# Fitting a helical minibinder to the pilot lipoprotein GspS-beta

A protein surface that mixes oily and polar side chains poses a double problem: a binder has to cover the oily ones without stranding the polar ones away from water. The site here, on the Escherichia type II secretion system pilot lipoprotein GspS-beta, was such a surface, and the binder was a 69-residue design with two helices. Every structure and binding effect below was predicted by computer rather than measured.

Target sequence: MSIKEILHKILTYVFFSVVCILSTGCSDHNQNVSSLAKELARNISQSLPVQSAGYTLAFVRTSGSTVTMTVISEAGIQPVLTPEKFLQNFQQQMCADPSVVNMISRGVLYEIMINDMRSGSSYQSKLNNKTCRIS

Starting binder: SEEELRELLKKNEKITDELVEELREKEEEAEEGGATEELEEEILILRTIINKHIEINIMIMVLIIRPRA

Folding the sequences together gives this model.
Amino acid sequence: MSIKEILHKILTYVFFSVVCILSTGCSDHNQNVSSLAKELARNISQSLPVQSAGYTLAFVRTSGSTVTMTVISEAGIQPVLTPEKFLQNFQQQMCADPSVVNMISRGVLYEIMINDMRSGSSYQSKLNNKTCRIS
Amino acid sequence: SEEELRELLKKNEKITDELVEELREKEEEAEEGGATEELEEEILILRTIINKHIEINIMIMVLIIRPRA
């Protein structure tokens, strides 16, 4: 048995073992969705703030697979839409977007929170397969 | 591009604000006892136009933040 053959077998065995170790670590489905949620939040944050109709999308954060978007209404300005109607419209537009639907199908949960600074009330909607589908 | 979407949003938001101001002036006129069928029709038309602009504004907001890939 030649030194070349022994060395080749050892290198092959070590390489295969390293690949198997890396493979077992990359199958965590929750970790993949959590990483996707963090990337989505980072990309949204680069575009913030965004103001429309008396509401400001001010913050985005993640918790696990959930992307939470925080919308605030400014005190002293009466928006045309109530927080409930703004939330309904924002949810509908998100659910109509193919890119957003694709992320939801991959396990991302969007959450829209509206903090109404005029009343001190909070409103919340979760976007998932159920709330974005007609079935 | 995002820059174009922000300019469109800003432009449409300004138009929306002007329409809302006009609506509030007409509503005040109607409350003061000047309501006519013509004034009521103008108010209804303005509300419809304003609502469409707001829906467009929210759509633009979603386009700015949507996943790019």

Each mutant was built from, and compared with, the best design so far, called the template. Substitutions always refer to the binder.

## 1. R6E, E13I and N57T

In this model, R6E, E13I and N57T appeared to leave the binder worse at binding the target. On helix 1, R6 and E13 had hydrogen-bonded to the target backbone at S47 and A53. E6 made no steady contact, and I13, whose side chain cannot hydrogen-bond, only grazed target Q51. On helix 2, T57 gained hydrogen bonds to target S52, apparently too little compensation.

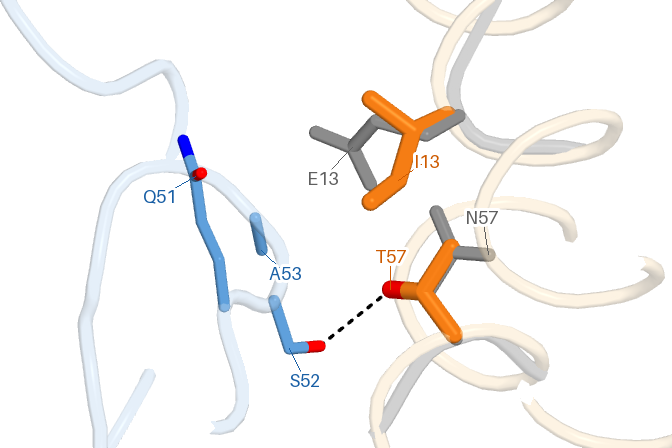
E13I and N57T near target Q51, S52 and A53, with old side chains in gray, new ones in orange and target residues in blue. Only one of the repeated predictions is pictured each time, with dashes for its possible hydrogen bonds; the description keeps to bonds found in a majority of the models.

## 2. L9E, I54R and P67I

For the L9E, I54R and P67I mutant, predicted affinity fell sharply. No reliable bound arrangement emerged. In the template, I54 had rested against target A53, V80 and L81, and P67, in the loop after helix 2, against target L40, S99, V100 and M103. Adding charge at 54 or removing the rigid proline ring could each have hurt, as could charging the peripheral L9.

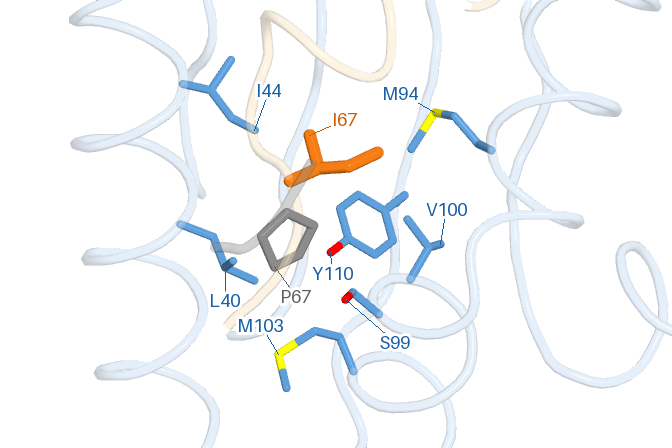
P67I with target residues including L40, S99, V100 and M103.

## 3. N57T and I65N

Carrying N57T and I65N, the binder was expected to attach far less firmly. The model could not place it with confidence. I65, at the end of helix 2, had nestled against target I44, L57 and F90, hydrocarbon side chains that offer an amide no hydrogen bonds. That made I65N the likelier culprit, since N57 had only brushed the target.

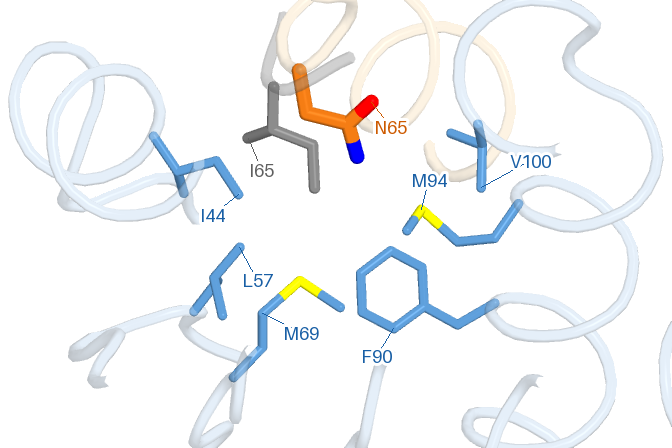
I65N, laid onto the template's pose, with target residues including I44, L57 and F90.

## 4. L9N, M61I and V62L

Following L9N, M61I and V62L, the binder bound much more weakly in the prediction. M61 had stretched across target V50, Q51, S52 and F86, whereas the shorter, branched I61 reached only V50 and S52. Binder I65 also lost target F90. L62 kept the valine's partners and N9 gained a hydrogen bond to the backbone of target Q51, so suspicion fell mainly on position 61.

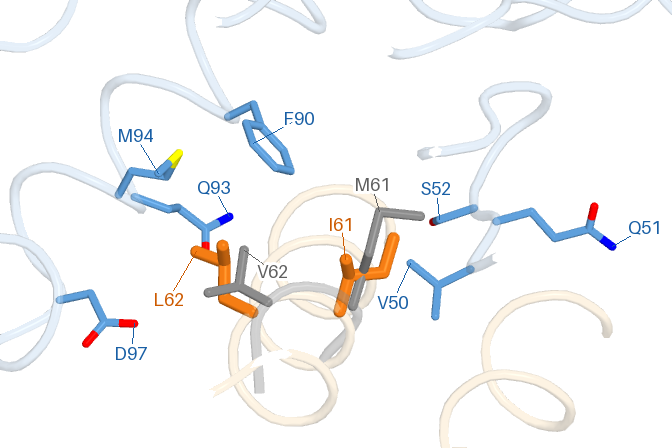
M61I and V62L with target residues including V50, S52, F90, Q93 and M94.

## 5. I50F and I54L

The I50F and I54L mutant seemed, in the model, to bind less strongly than the template. Both positions lie on helix 2. F50 still leaned on target V80, while L54 kept V80 and L81 but lost A53. Both side chains remained hydrophobic, so shape may have mattered, though their effects could not be separated.

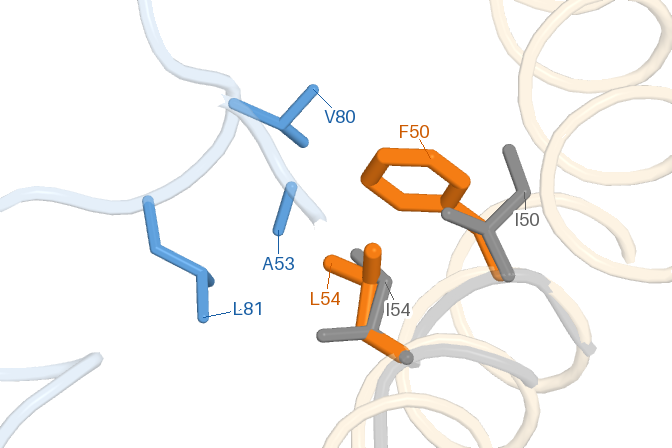
I54L and I50F beside target A53, V80 and L81.

## 6. E2R and I54T

Predicted engagement of the target by the E2R and I54T mutant persisted about unchanged. R2 gave up the glutamate's hydrogen bond to target S47, and the smaller T54 retained only target L81. These contacts were apparently dispensable, which made the loss of A53 a poor explanation for the previous result. The template stayed.

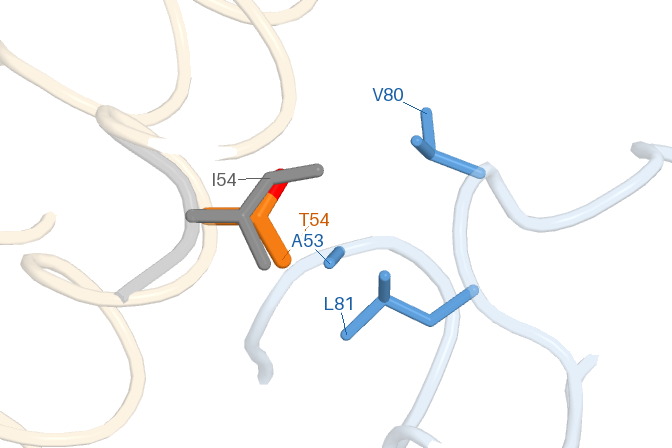
I54T beside target A53, V80 and L81.

## 7. E2F and M61Y

In this model, E2F and M61Y appeared to make the binder far worse at binding. F2 still touched target S47. Y61 kept target V50, reached L57 and F90, and hydrogen-bonded to the L57 backbone, but lost Q51, S52 and F86. Like isoleucine, a rigid ring may have fitted poorly where flexible methionine had lain.

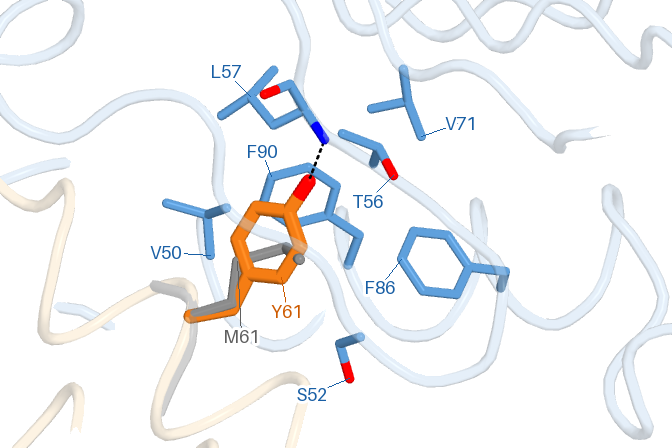
M61Y with target residues including V50, L57, F86 and F90.

## 8. N57L and P67R

For the N57L and P67R mutant, computed affinity dropped steeply. R67 held none of the proline's contacts, suggesting that a long, charged side chain did not suit that largely nonpolar patch. L57 of the binder settled against target A53, while binder E13 lost its hold on S52 and A53, so either substitution could have contributed.

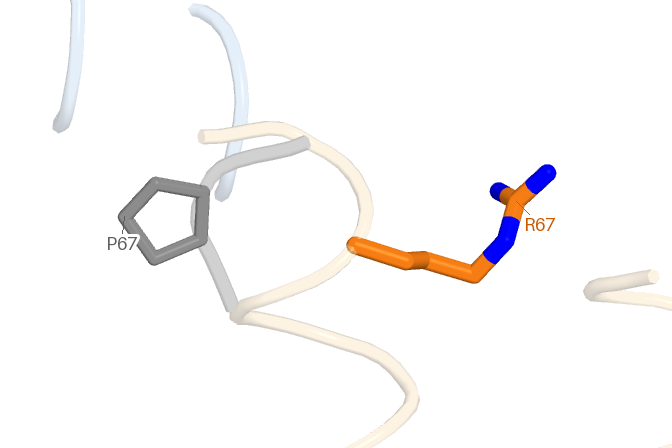
P67R, with no target residue close enough to be drawn.

## 9. E21A and K52E

Carrying E21A and K52E, the binder was predicted to attach about as firmly as the template. Neither position, on helix 1 and helix 2 respectively, touched the target steadily before or after, which may explain why these charge changes passed unnoticed. They were not kept.

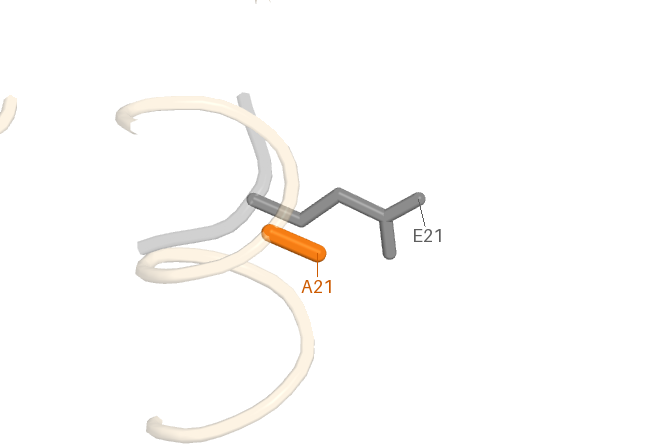
E21A, with no target residue close enough to be drawn.

## 10. L9E, I50L and I65T

Following L9E, I50L and I65T, modelled binding was much weaker. E9 stayed peripheral and L50 still met target V80. T65 kept target I44 and L57 but no longer reached F90. As with asparagine, a smaller, more polar residue at 65 plausibly left this hydrophobic pocket underfilled.

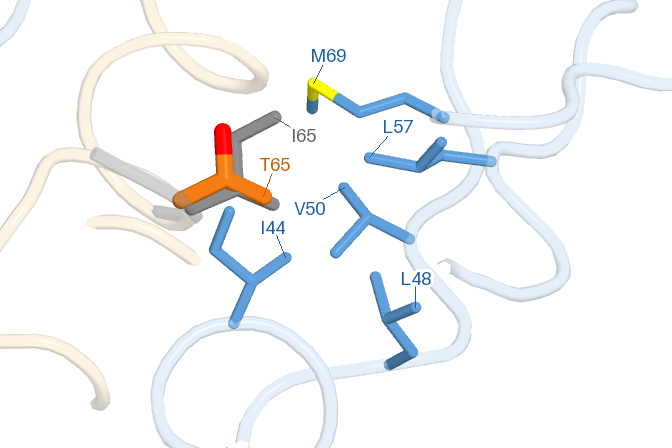
I65T with target residues including I44, V50 and L57.

## 11. L63E and I64L

The L63E and I64L mutant seemed likely to bind far less strongly than the template. L63, late in helix 2, had only skimmed target D97, but E63 put a negative charge near that aspartate, and binder R66 stopped packing against it. Repulsion was the probable cause, since L64 kept its contact with target V50.

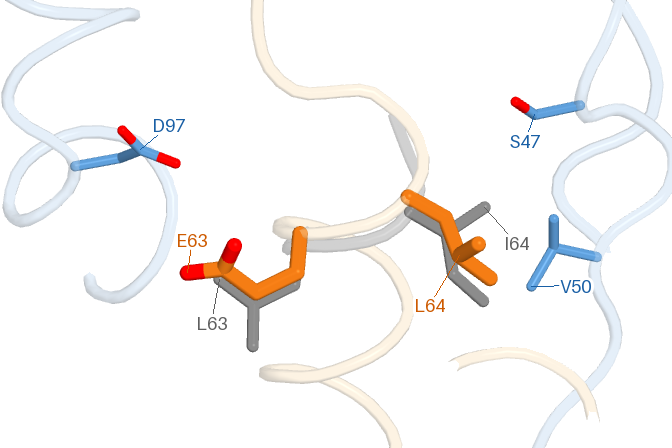
I64L and L63E beside target S47, V50 and D97.

## 12. I65Q and R66K

Computed engagement of the target by the I65Q and R66K mutant waned drastically. No trustworthy complex was obtained. Glutamine again introduced a polar group at a position that had faced target I44, L57 and F90. Lysine kept the positive charge that R66 had used in a salt bridge to target D97, so I65Q looked more suspect.

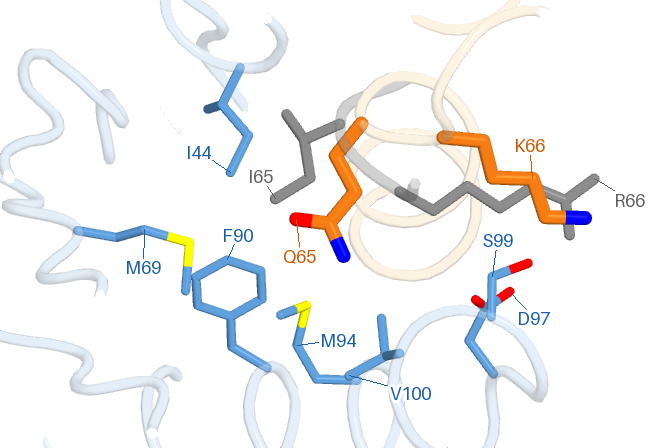
I65Q and R66K, laid onto the template's pose, with target residues including I44, F90 and D97.

## 13. N12R and L44E

In this model, N12R and L44E appeared to leave the binder better at binding the target. Neither position, on helix 1 and helix 2 respectively, made steady target contact before or after. Binder R6 gained some packing against target S47, but the contacts did not really explain the improvement. This mutant became the template.

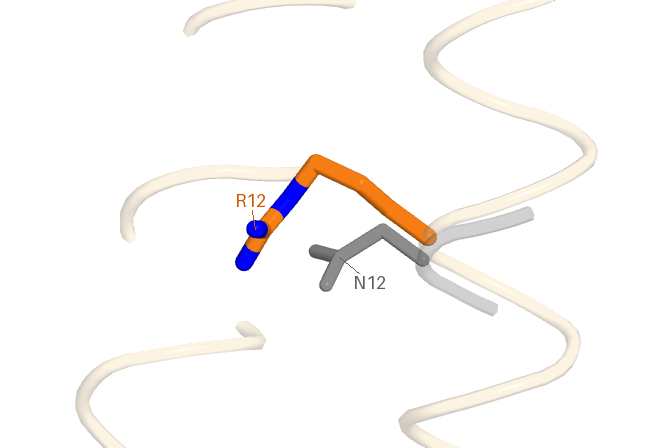
N12R, with no target residue close enough to be drawn.

## 14. E2L, R47L and N51I

For the E2L, R47L and N51I mutant, predicted affinity rose relative to the new template. L2 gave up the hydrogen bond to target S47. On helix 2, L47 newly grazed target V80, and I51 brushed V80 and L81 as the asparagine had. Nonpolar neighbours may have suited that oily target loop, though these contacts were faint and no single substitution could be credited. All three were carried forward.

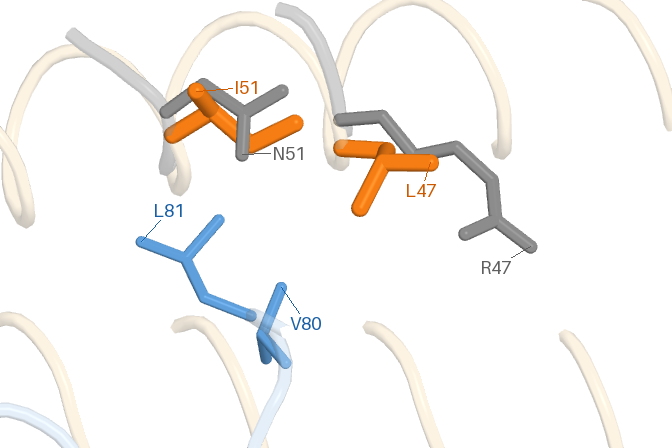
N51I and R47L beside target V80 and L81.

## 15. R6D, V20A and P67E

Carrying R6D, V20A and P67E, the binder was expected to hold on far less firmly. D6 lost the arginine's hydrogen bond to the backbone of target S47, and A20, on helix 1, hardly reached target V80. E67, like arginine earlier, made no steady contact, suggesting that the proline's patch accepted neither charge.

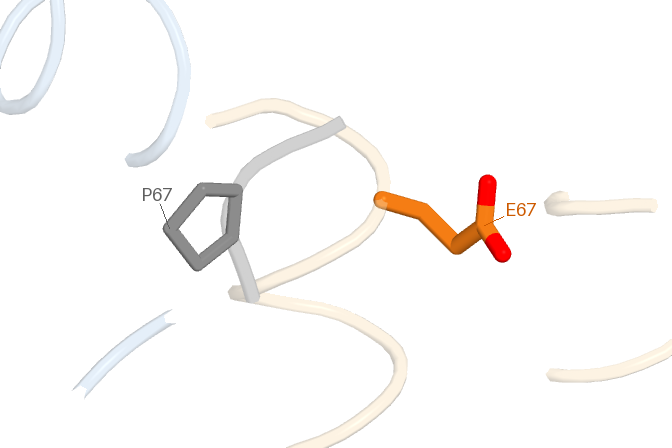
P67E, with no target residue close enough to be drawn.

## 16. N57Y and M61I

Following N57Y and M61I, predicted binding was much weaker. In this template M61 lay against target V50, F86 and F90; I61 gained S52 but lost F86, as every replacement there had. Y57 pressed on target S52, perhaps crowding out binder E13, which lost its hydrogen bonds to S52 and A53.

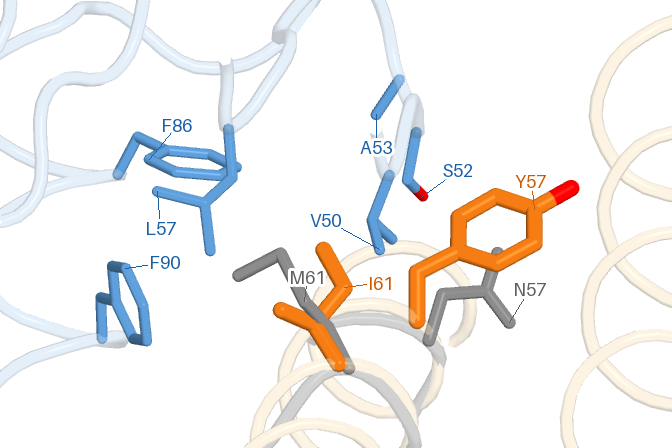
M61I and N57Y with target residues including V50, S52, F86 and F90.

## What this target wants from a binder

The best design was mutant 14, which carried E2L, N12R, L44E, R47L and N51I. Its interface was modelled with confidence, and it was predicted to bind far better than the starting binder.

Final binder: SLEELRELLKKREKITDELVEELREKEEEAEEGGATEELEEEIEILLTIIIKHIEINIMIMVLIIRPRA

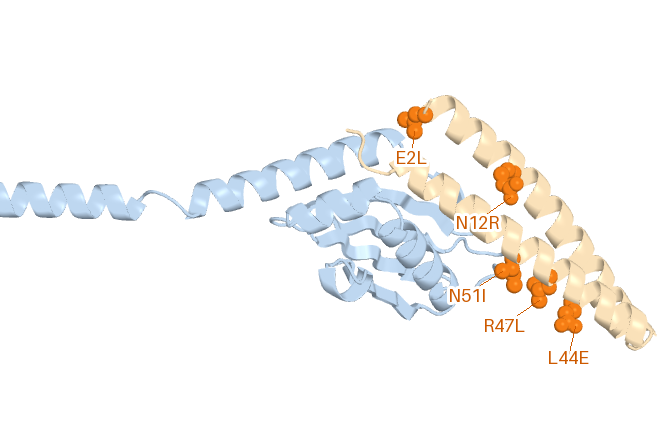
The final complex, with the target in pale blue, the binder in pale orange and side chains that differ from the start as orange spheres.

The predictions favored a hydrophobic face on helix 2, with I58, M61, V62 and I65 gathered around target F90. They favored flexible methionine at 61 reaching target F86, a fully nonpolar residue at 65, and proline at 67 against target L40, V100 and M103. Binder V20, I50 and I54 covered target V80, although threonine at 54 was tolerated in one mutant.

Around that core, the favored designs kept R66 paired with target D97, and R6 and E13 hydrogen-bonded to the target backbone. Although substitutions were never tested singly, the predictions argued against polar residues at 65, branched or aromatic ones at 61, charge at 67, acids at 6 or near target D97, and bulk at 57 that might displace binder E13.